# Side-chain changes in a minibinder against a GNAT acetyltransferase

The starting design was a helical minibinder of 66 residues, modelled against an acetyltransferase (GNAT) domain-containing protein from Sphingobacteriaceae. All structures and binding effects here are predictions, and experiments might show otherwise.

Target sequence: MIVKFIPPEEVLPLRSQVLRDGKSYEYCVFDEDARPDTFHLGLIDEEDDVPKCVLTAFPQARDGFAGIGYQLRGMATHSDFQGKGLGNQLVNFLIVYLRGQGASYVWCNAREAAFRFYQNLGFEFISENFEVPGIGTHRVMYLQIN

Starting binder: RSEEEERYELGFEFFDAIEAYENAANSEEAKKASDELLNKKFSIEELKKVIAELEEKVKKAKEANQ

Structure prediction before any mutation:
Amino acid sequence: MIVKFIPPEEVLPLRSQVLRDGKSYEYCVFDEDARPDTFHLGLIDEEDDVPKCVLTAFPQARDGFAGIGYQLRGMATHSDFQGKGLGNQLVNFLIVYLRGQGASYVWCNAREAAFRFYQNLGFEFISENFEVPGIGTHRVMYLQIN
Amino acid sequence: RSEEEERYELGFEFFDAIEAYENAANSEEAKKASDELLNKKFSIEELKKVIAELEEKVKKAKEANQ
Repeated sequence: MIVKFIPPEEVLPLRSQVLRDGKSYEYCVFDEDARPDTFHLGLIDEEDDVPKCVLTAFPQARDGFAGIGYQLRGMATHSDFQGKGLGNQLVNFLIVYLRGQGASYVWCNAREAAFRFYQNLGFEFISENFEVPGIGTHRVMYLQIN
Repeated sequence: RSEEEERYELGFEFFDAIEAYENAANSEEAKKASDELLNKKFSIEELKKVIAELEEKVKKAKEANQ
């Protein structure tokens, strides 16, 4: 598998399937997707040229943290490929890329089911639990980039 | 369809609107307002109203940043 920067439309199949319960793509677009400095990464299966893991990142400062911050959204791994370290591989690529961009940190609003995934990558909790109506428990997670 | 299904769908819209507002306004006031909303319990009708208000705030915040 190979990491590529991909067009915004290429994240939508996995966002729909994995994050939004199969909803049509119009319900899978984030407001930040339209920003000129947003980028999308895909871990592409070379046999069929289809992304099996995707994420989206954009510059976004978080109050109380110095330096250049990036927010990570839309982390999704194809259901048939989960538990195989694809998410780890893609996020590790992101961290290296962001370091080269002069970023000081990356953060995300993590669902409870993803807490261990991000902790294993070195992310830390920087907020208390918060409840999203109908969705469930979240916490803000953060990784310092050096 | 069911009330549970509608609430689930509105939850995604609510969270997207919250994130969009915090990111566009990027201010202490926006963060405080968002924190107050995140832990409240809403009826379905209240959720629809709050989502519409947040979407208006996002529009205004983006216009102010132009």

Helix 1 supplied most of the interface. Its polar D16, E19 and N23 faced target R20, R73, Q71, N109 and E32, while its aromatic Y8, F12, F14 and F15 lay along the target stretch from F130 to H138. The binder's loop after helix 2 and parts of helix 3 added further contacts.

## E19F+N23Q

Predicted affinity for E19F+N23Q was compromised. Binder E19 had formed a salt bridge with target R73 and hydrogen bonds to target Q71 and N109, while binder N23 had bonded to target E32 and Q71. The mutant could not be placed reliably. Phenylalanine cannot make glutamate's polar bonds, but either mutation could have been responsible.

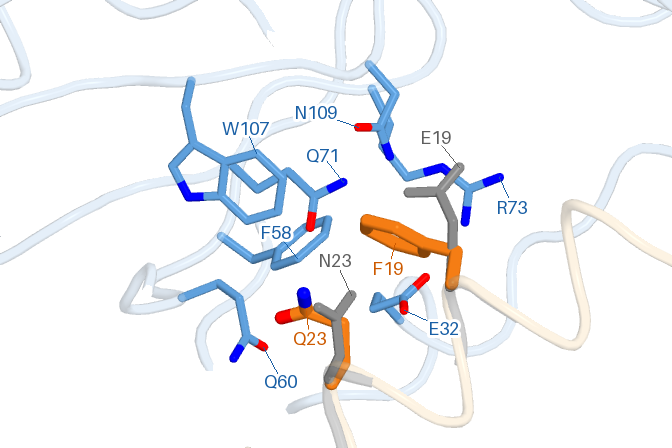
E19F+N23Q laid onto the earlier pose near target E32, Q71 and R73, with old side chains gray, new ones orange and target residues blue. Here and below, any dashes link polar atoms that lie close in one sampled model; only those that persist from model to model count as bonds in the text.

## Y8K

Upon Y8K, the complex was predicted to form far more readily. On helix 1, tyrosine had rested against target D21 and I135, whereas lysine made a salt bridge with D21. A positive charge apparently suited this acidic loop residue better than a ring. This mutant became the running best.

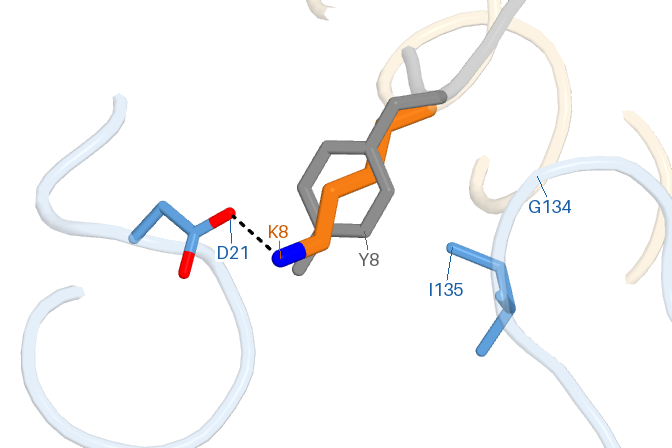
Y8K beside target D21 and I135.

## F14M+F15L

In the F14M+F15L mutant, the binder's modelled hold was weaker. Methionine preserved position 14's contact with target P133. Binder F15 had reached target N109, F130, V132 and H138, but leucine kept only V132. Lost packing was a plausible cause, although neither mutation was tested alone.

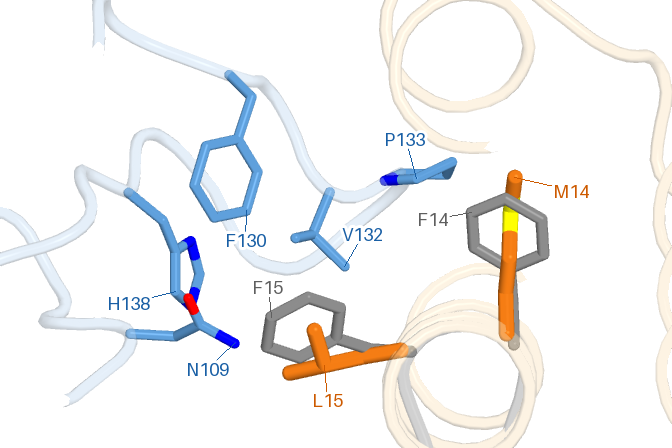
F14M+F15L near target F130, V132 and P133.

## E9W

Computed affinity for E9W was essentially unaltered. Tryptophan gave up a salt bridge from helix 1 to target K23 and lay against target R20 and K23, while binder R1 came near that like-charged lysine. Gains and losses may have cancelled, and the running best kept E9.

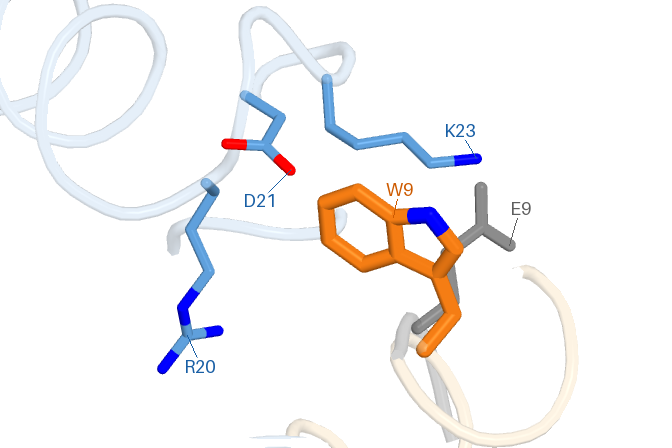
E9W beside target R20 and K23.

## N23Q

Upon N23Q, the complex was predicted to form much less readily. Glutamine lost asparagine's hydrogen bonds to target E32 and Q71 and bonded to target R35 instead. Binder E19 also came close to the negative target E32. An extra methylene seemed enough to misalign this polar network.

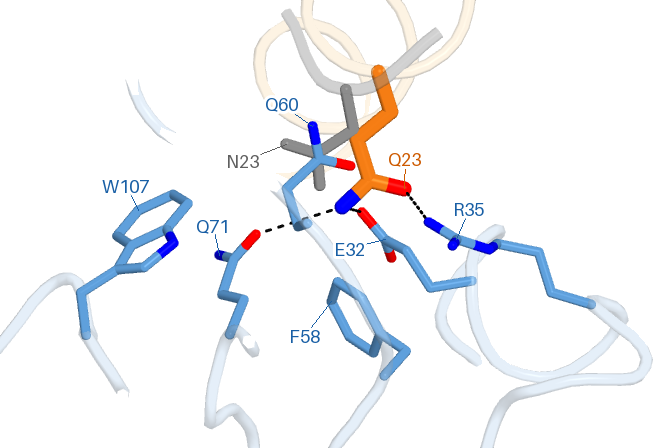
N23Q among target E32, R35 and Q71.

## F15Y

With F15Y, the binder's predicted hold was weaker. Tyrosine hydrogen-bonded to target N109 and still met target V132, but lost target F130 and H138. Accommodating the hydroxyl may have cost more in packing than the new bond returned.

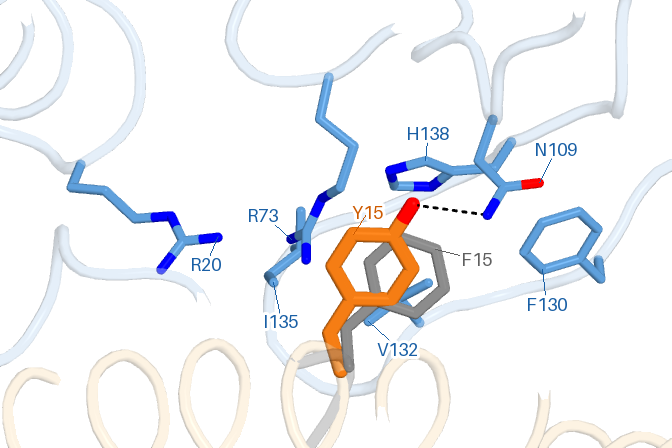
F15Y among target N109, F130, V132 and H138.

## D16Q+N23Q

Expected affinity for D16Q+N23Q was severely compromised, and no dependable binding arrangement emerged. Neutral glutamine could not reproduce binder D16's salt bridges to target R20 and R73. However, N23Q alone had already been very damaging, so the cost of D16Q remained unknown.

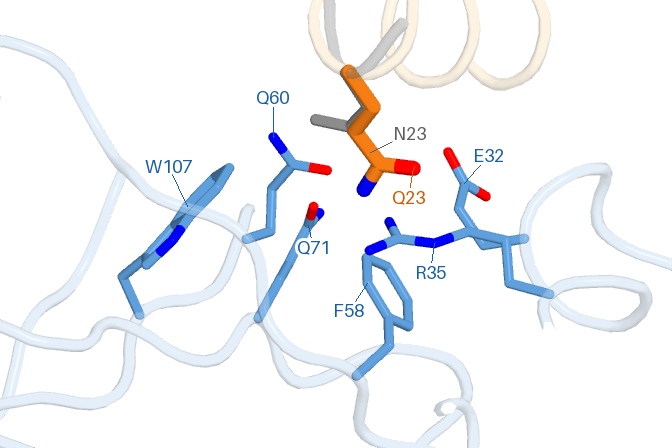
N23Q from the double mutant, laid onto the earlier pose near target E32 and Q71.

## K8Y+N23R

Upon K8Y+N23R, the modelled complex formed far less readily, and in a different pose. The restored tyrosine traded the salt bridge with target D21 for contacts with target R20, R111, V132 and I135. Binder R23 merely grazed target D63, without asparagine's hydrogen bonds. Both losses probably mattered.

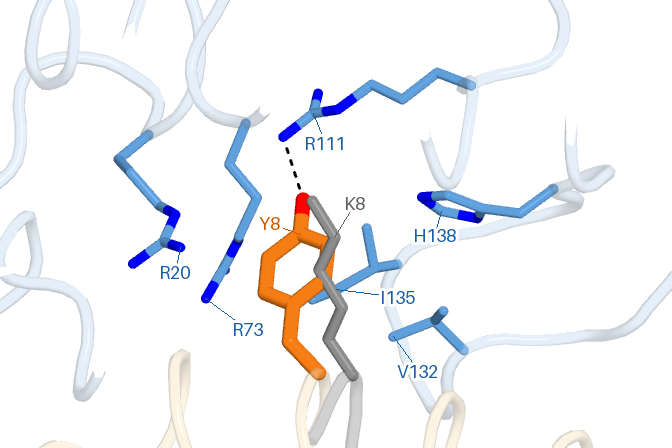
K8Y near target R20, R111, V132 and I135, with the old binder laid onto the new pose.

## F12M+D16F

In the F12M+D16F mutant, the predicted hold was far weaker. Binder F12 had lain against target R20 and I135, and binder D16 had paired with target R20 and R73. The mutant's placement was uncertain. Removing the arginines' acidic partner was a likely cause, though inseparable from F12M.

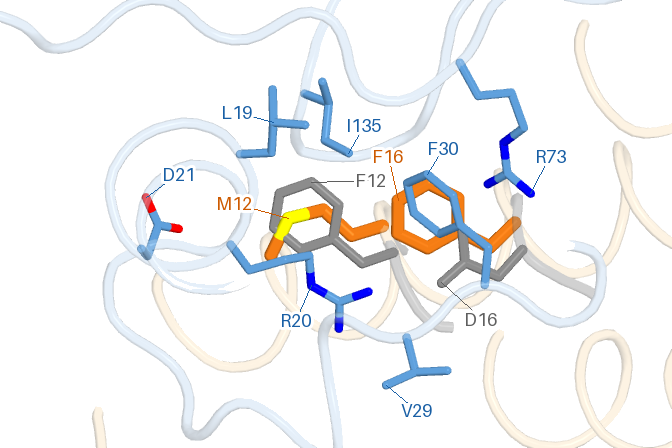
F12M+D16F near target R20, R73 and I135.

## G11A

Predicted affinity for G11A fell sharply. This helix 1 glycine had only brushed target V132, P133 and I135, yet alanine left no trustworthy pose. Alanine usually stabilizes helices, so the result suggested that this close approach left no room for a methyl group.

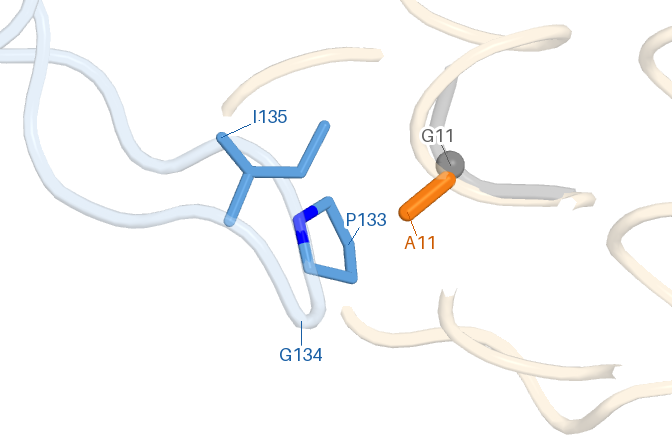
G11A facing target P133, G134 and I135.

## A20K+L38Y

Upon A20K+L38Y, the complex was expected to form much less readily. Position 20 on helix 1 still touched target D31, and position 38 in the binder's loop still met target F130. The contacts did not explain the loss.

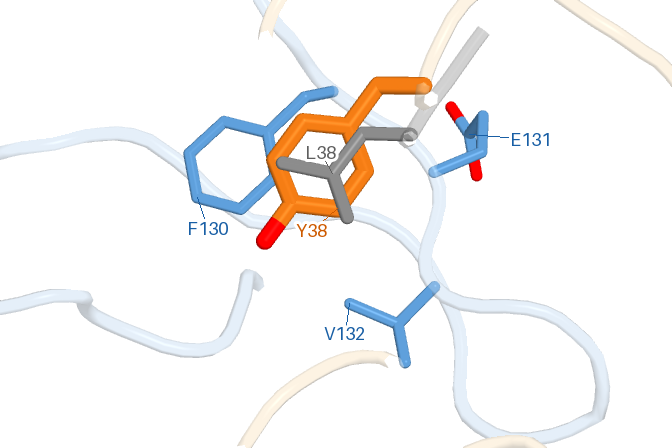
L38Y beside target F130, E131 and V132.

## V58R

In the V58R mutant, the computed hold was far weaker. Valine on helix 3 had lightly touched target D31, but arginine found no lasting partner. The binder shifted, separating its F15 from target F130 and its L47 from target P133. The long, charged side chain may have disturbed how the helices sat.

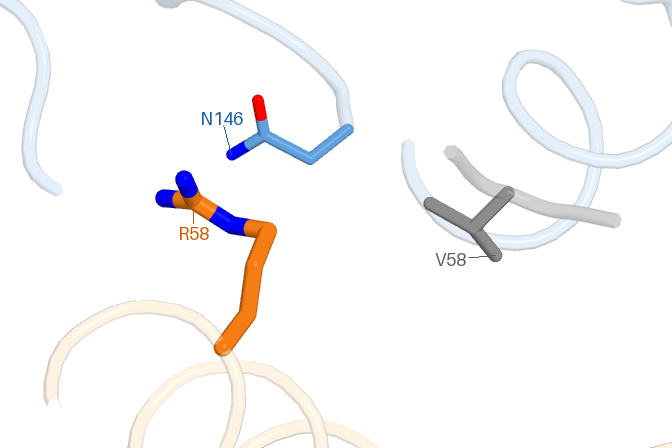
V58R with target N146, the old binder laid onto the new pose.

## E19D+N23T

Modelled affinity for E19D+N23T was greatly reduced, and the binder had no reliable placement. Aspartate kept the charge and threonine remained polar, but both shortened the reach. Together they may have fallen short of target R73, Q71, N109 and E32.

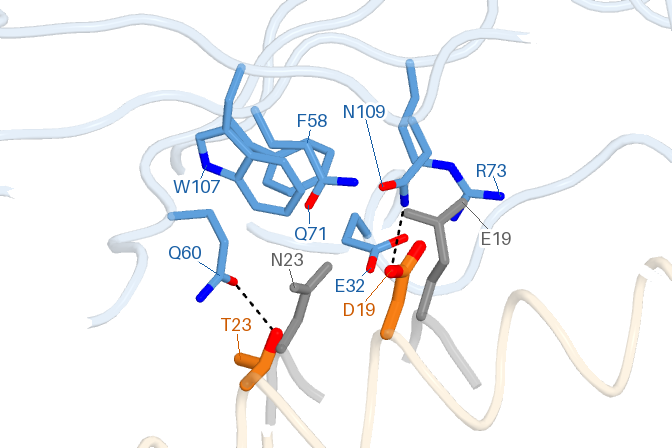
E19D+N23T laid onto the earlier pose near target E32, Q71, R73 and N109.

## F12Q

Upon F12Q, the complex was predicted to form about as readily. Glutamine maintained the packing against target R20 and I135 and added a hydrogen bond to target R111. A ring thus seemed dispensable here, although the running best retained F12.

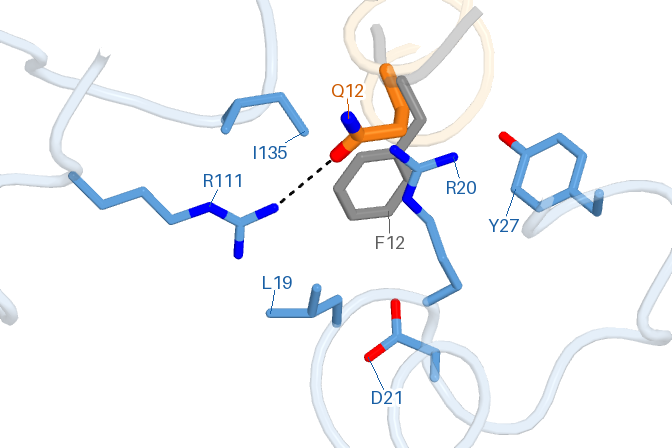
F12Q among target R20, R111 and I135.

## E9L+F42V

With E9L+F42V, the binder's expected hold was weaker. Leucine lay against target K23 and Y27 without the former salt bridge, and valine lost the binder loop's light contact with target P133. Since E9W had tolerated losing that bridge, the smaller residue at 42 was a reasonable but unproven suspect.

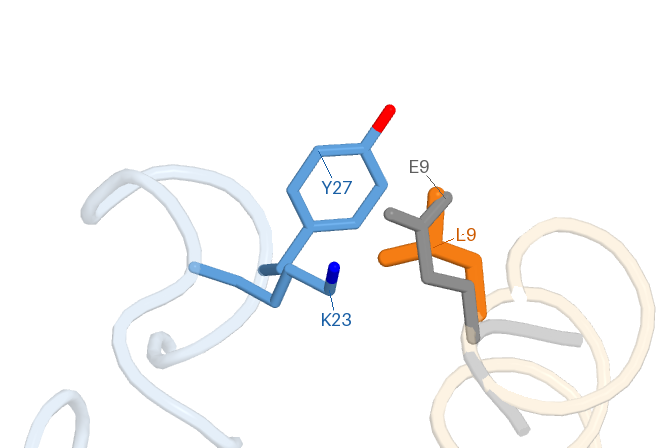
E9L beside target K23 and Y27.

## E13L+E28K

Predicted affinity for E13L+E28K improved. On helix 1, L13 skimmed target Y27 as glutamate had. On helix 2, K28 replaced a negative charge near target D63, plausibly relieving repulsion. Binder N39 also gained hydrogen bonds to the backbone of target E131. Neither mutation was isolated, and both entered the running best.

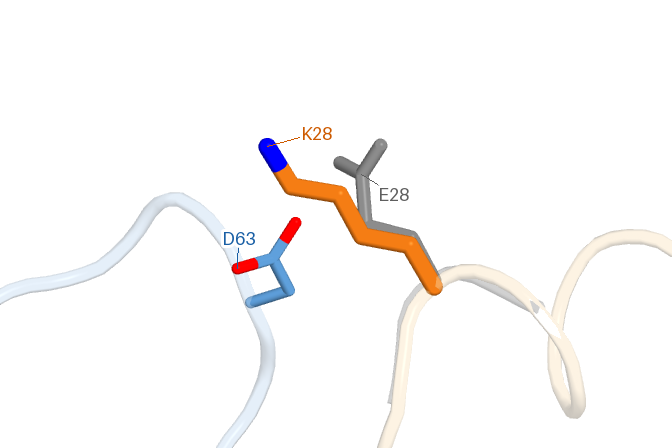
E28K beside target D63.

## K8R+F42Y

Upon K8R+F42Y, the modelled complex formed more readily. Arginine kept the salt bridge to target D21 and added packing against it, while tyrosine met target P133 more fully than phenylalanine had. Either gain might have outweighed binder F15's lost contact with target H138. Both mutations were carried forward.

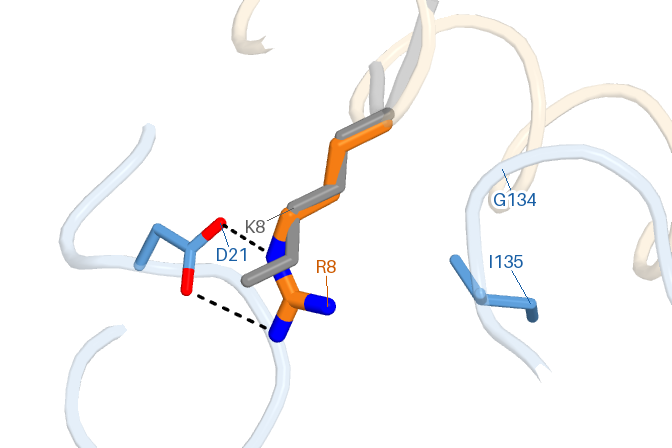
K8R near target D21, G134 and I135.

## Y8R+E13L+E28K+F42Y

The best design overall combined these mutations and had a confidently modelled interface, with predicted binding far better than at the start.

Final binder: RSEEEERRELGFLFFDAIEAYENAANSKEAKKASDELLNKKYSIEELKKVIAELEEKVKKAKEANQ

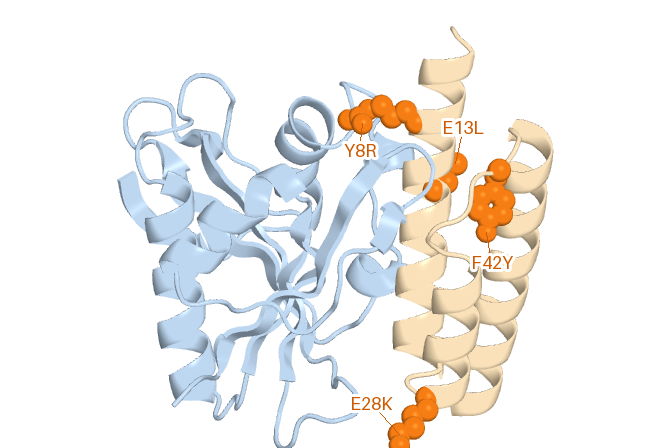
The whole final complex, with the target pale blue, the binder pale orange and side chains differing from the start as orange spheres.

## What this target wanted from a binder

The predictions favored a precisely spaced polar face on helix 1: acidic D16 and E19 against the target's arginines, and N23 bonding to target E32 and Q71. Only position 23 was tested alone, and even glutamine was a poor substitute. Beside the target's F130–I135 stretch, they favored glycine at binder position 11 and phenylalanine at 15.

Around this core, the models preferred a positive residue at binder position 8, opposite target D21. Binder L13 with K28, and R8 with Y42, were supported as pairs. Position 9 tolerated tryptophan, and position 12 glutamine.

The predictions argued against changing the reach or charge of the polar core, enlarging G11, replacing F15 or introducing arginine at 58. They also disfavored the combinations A20K+L38Y and E9L+F42V.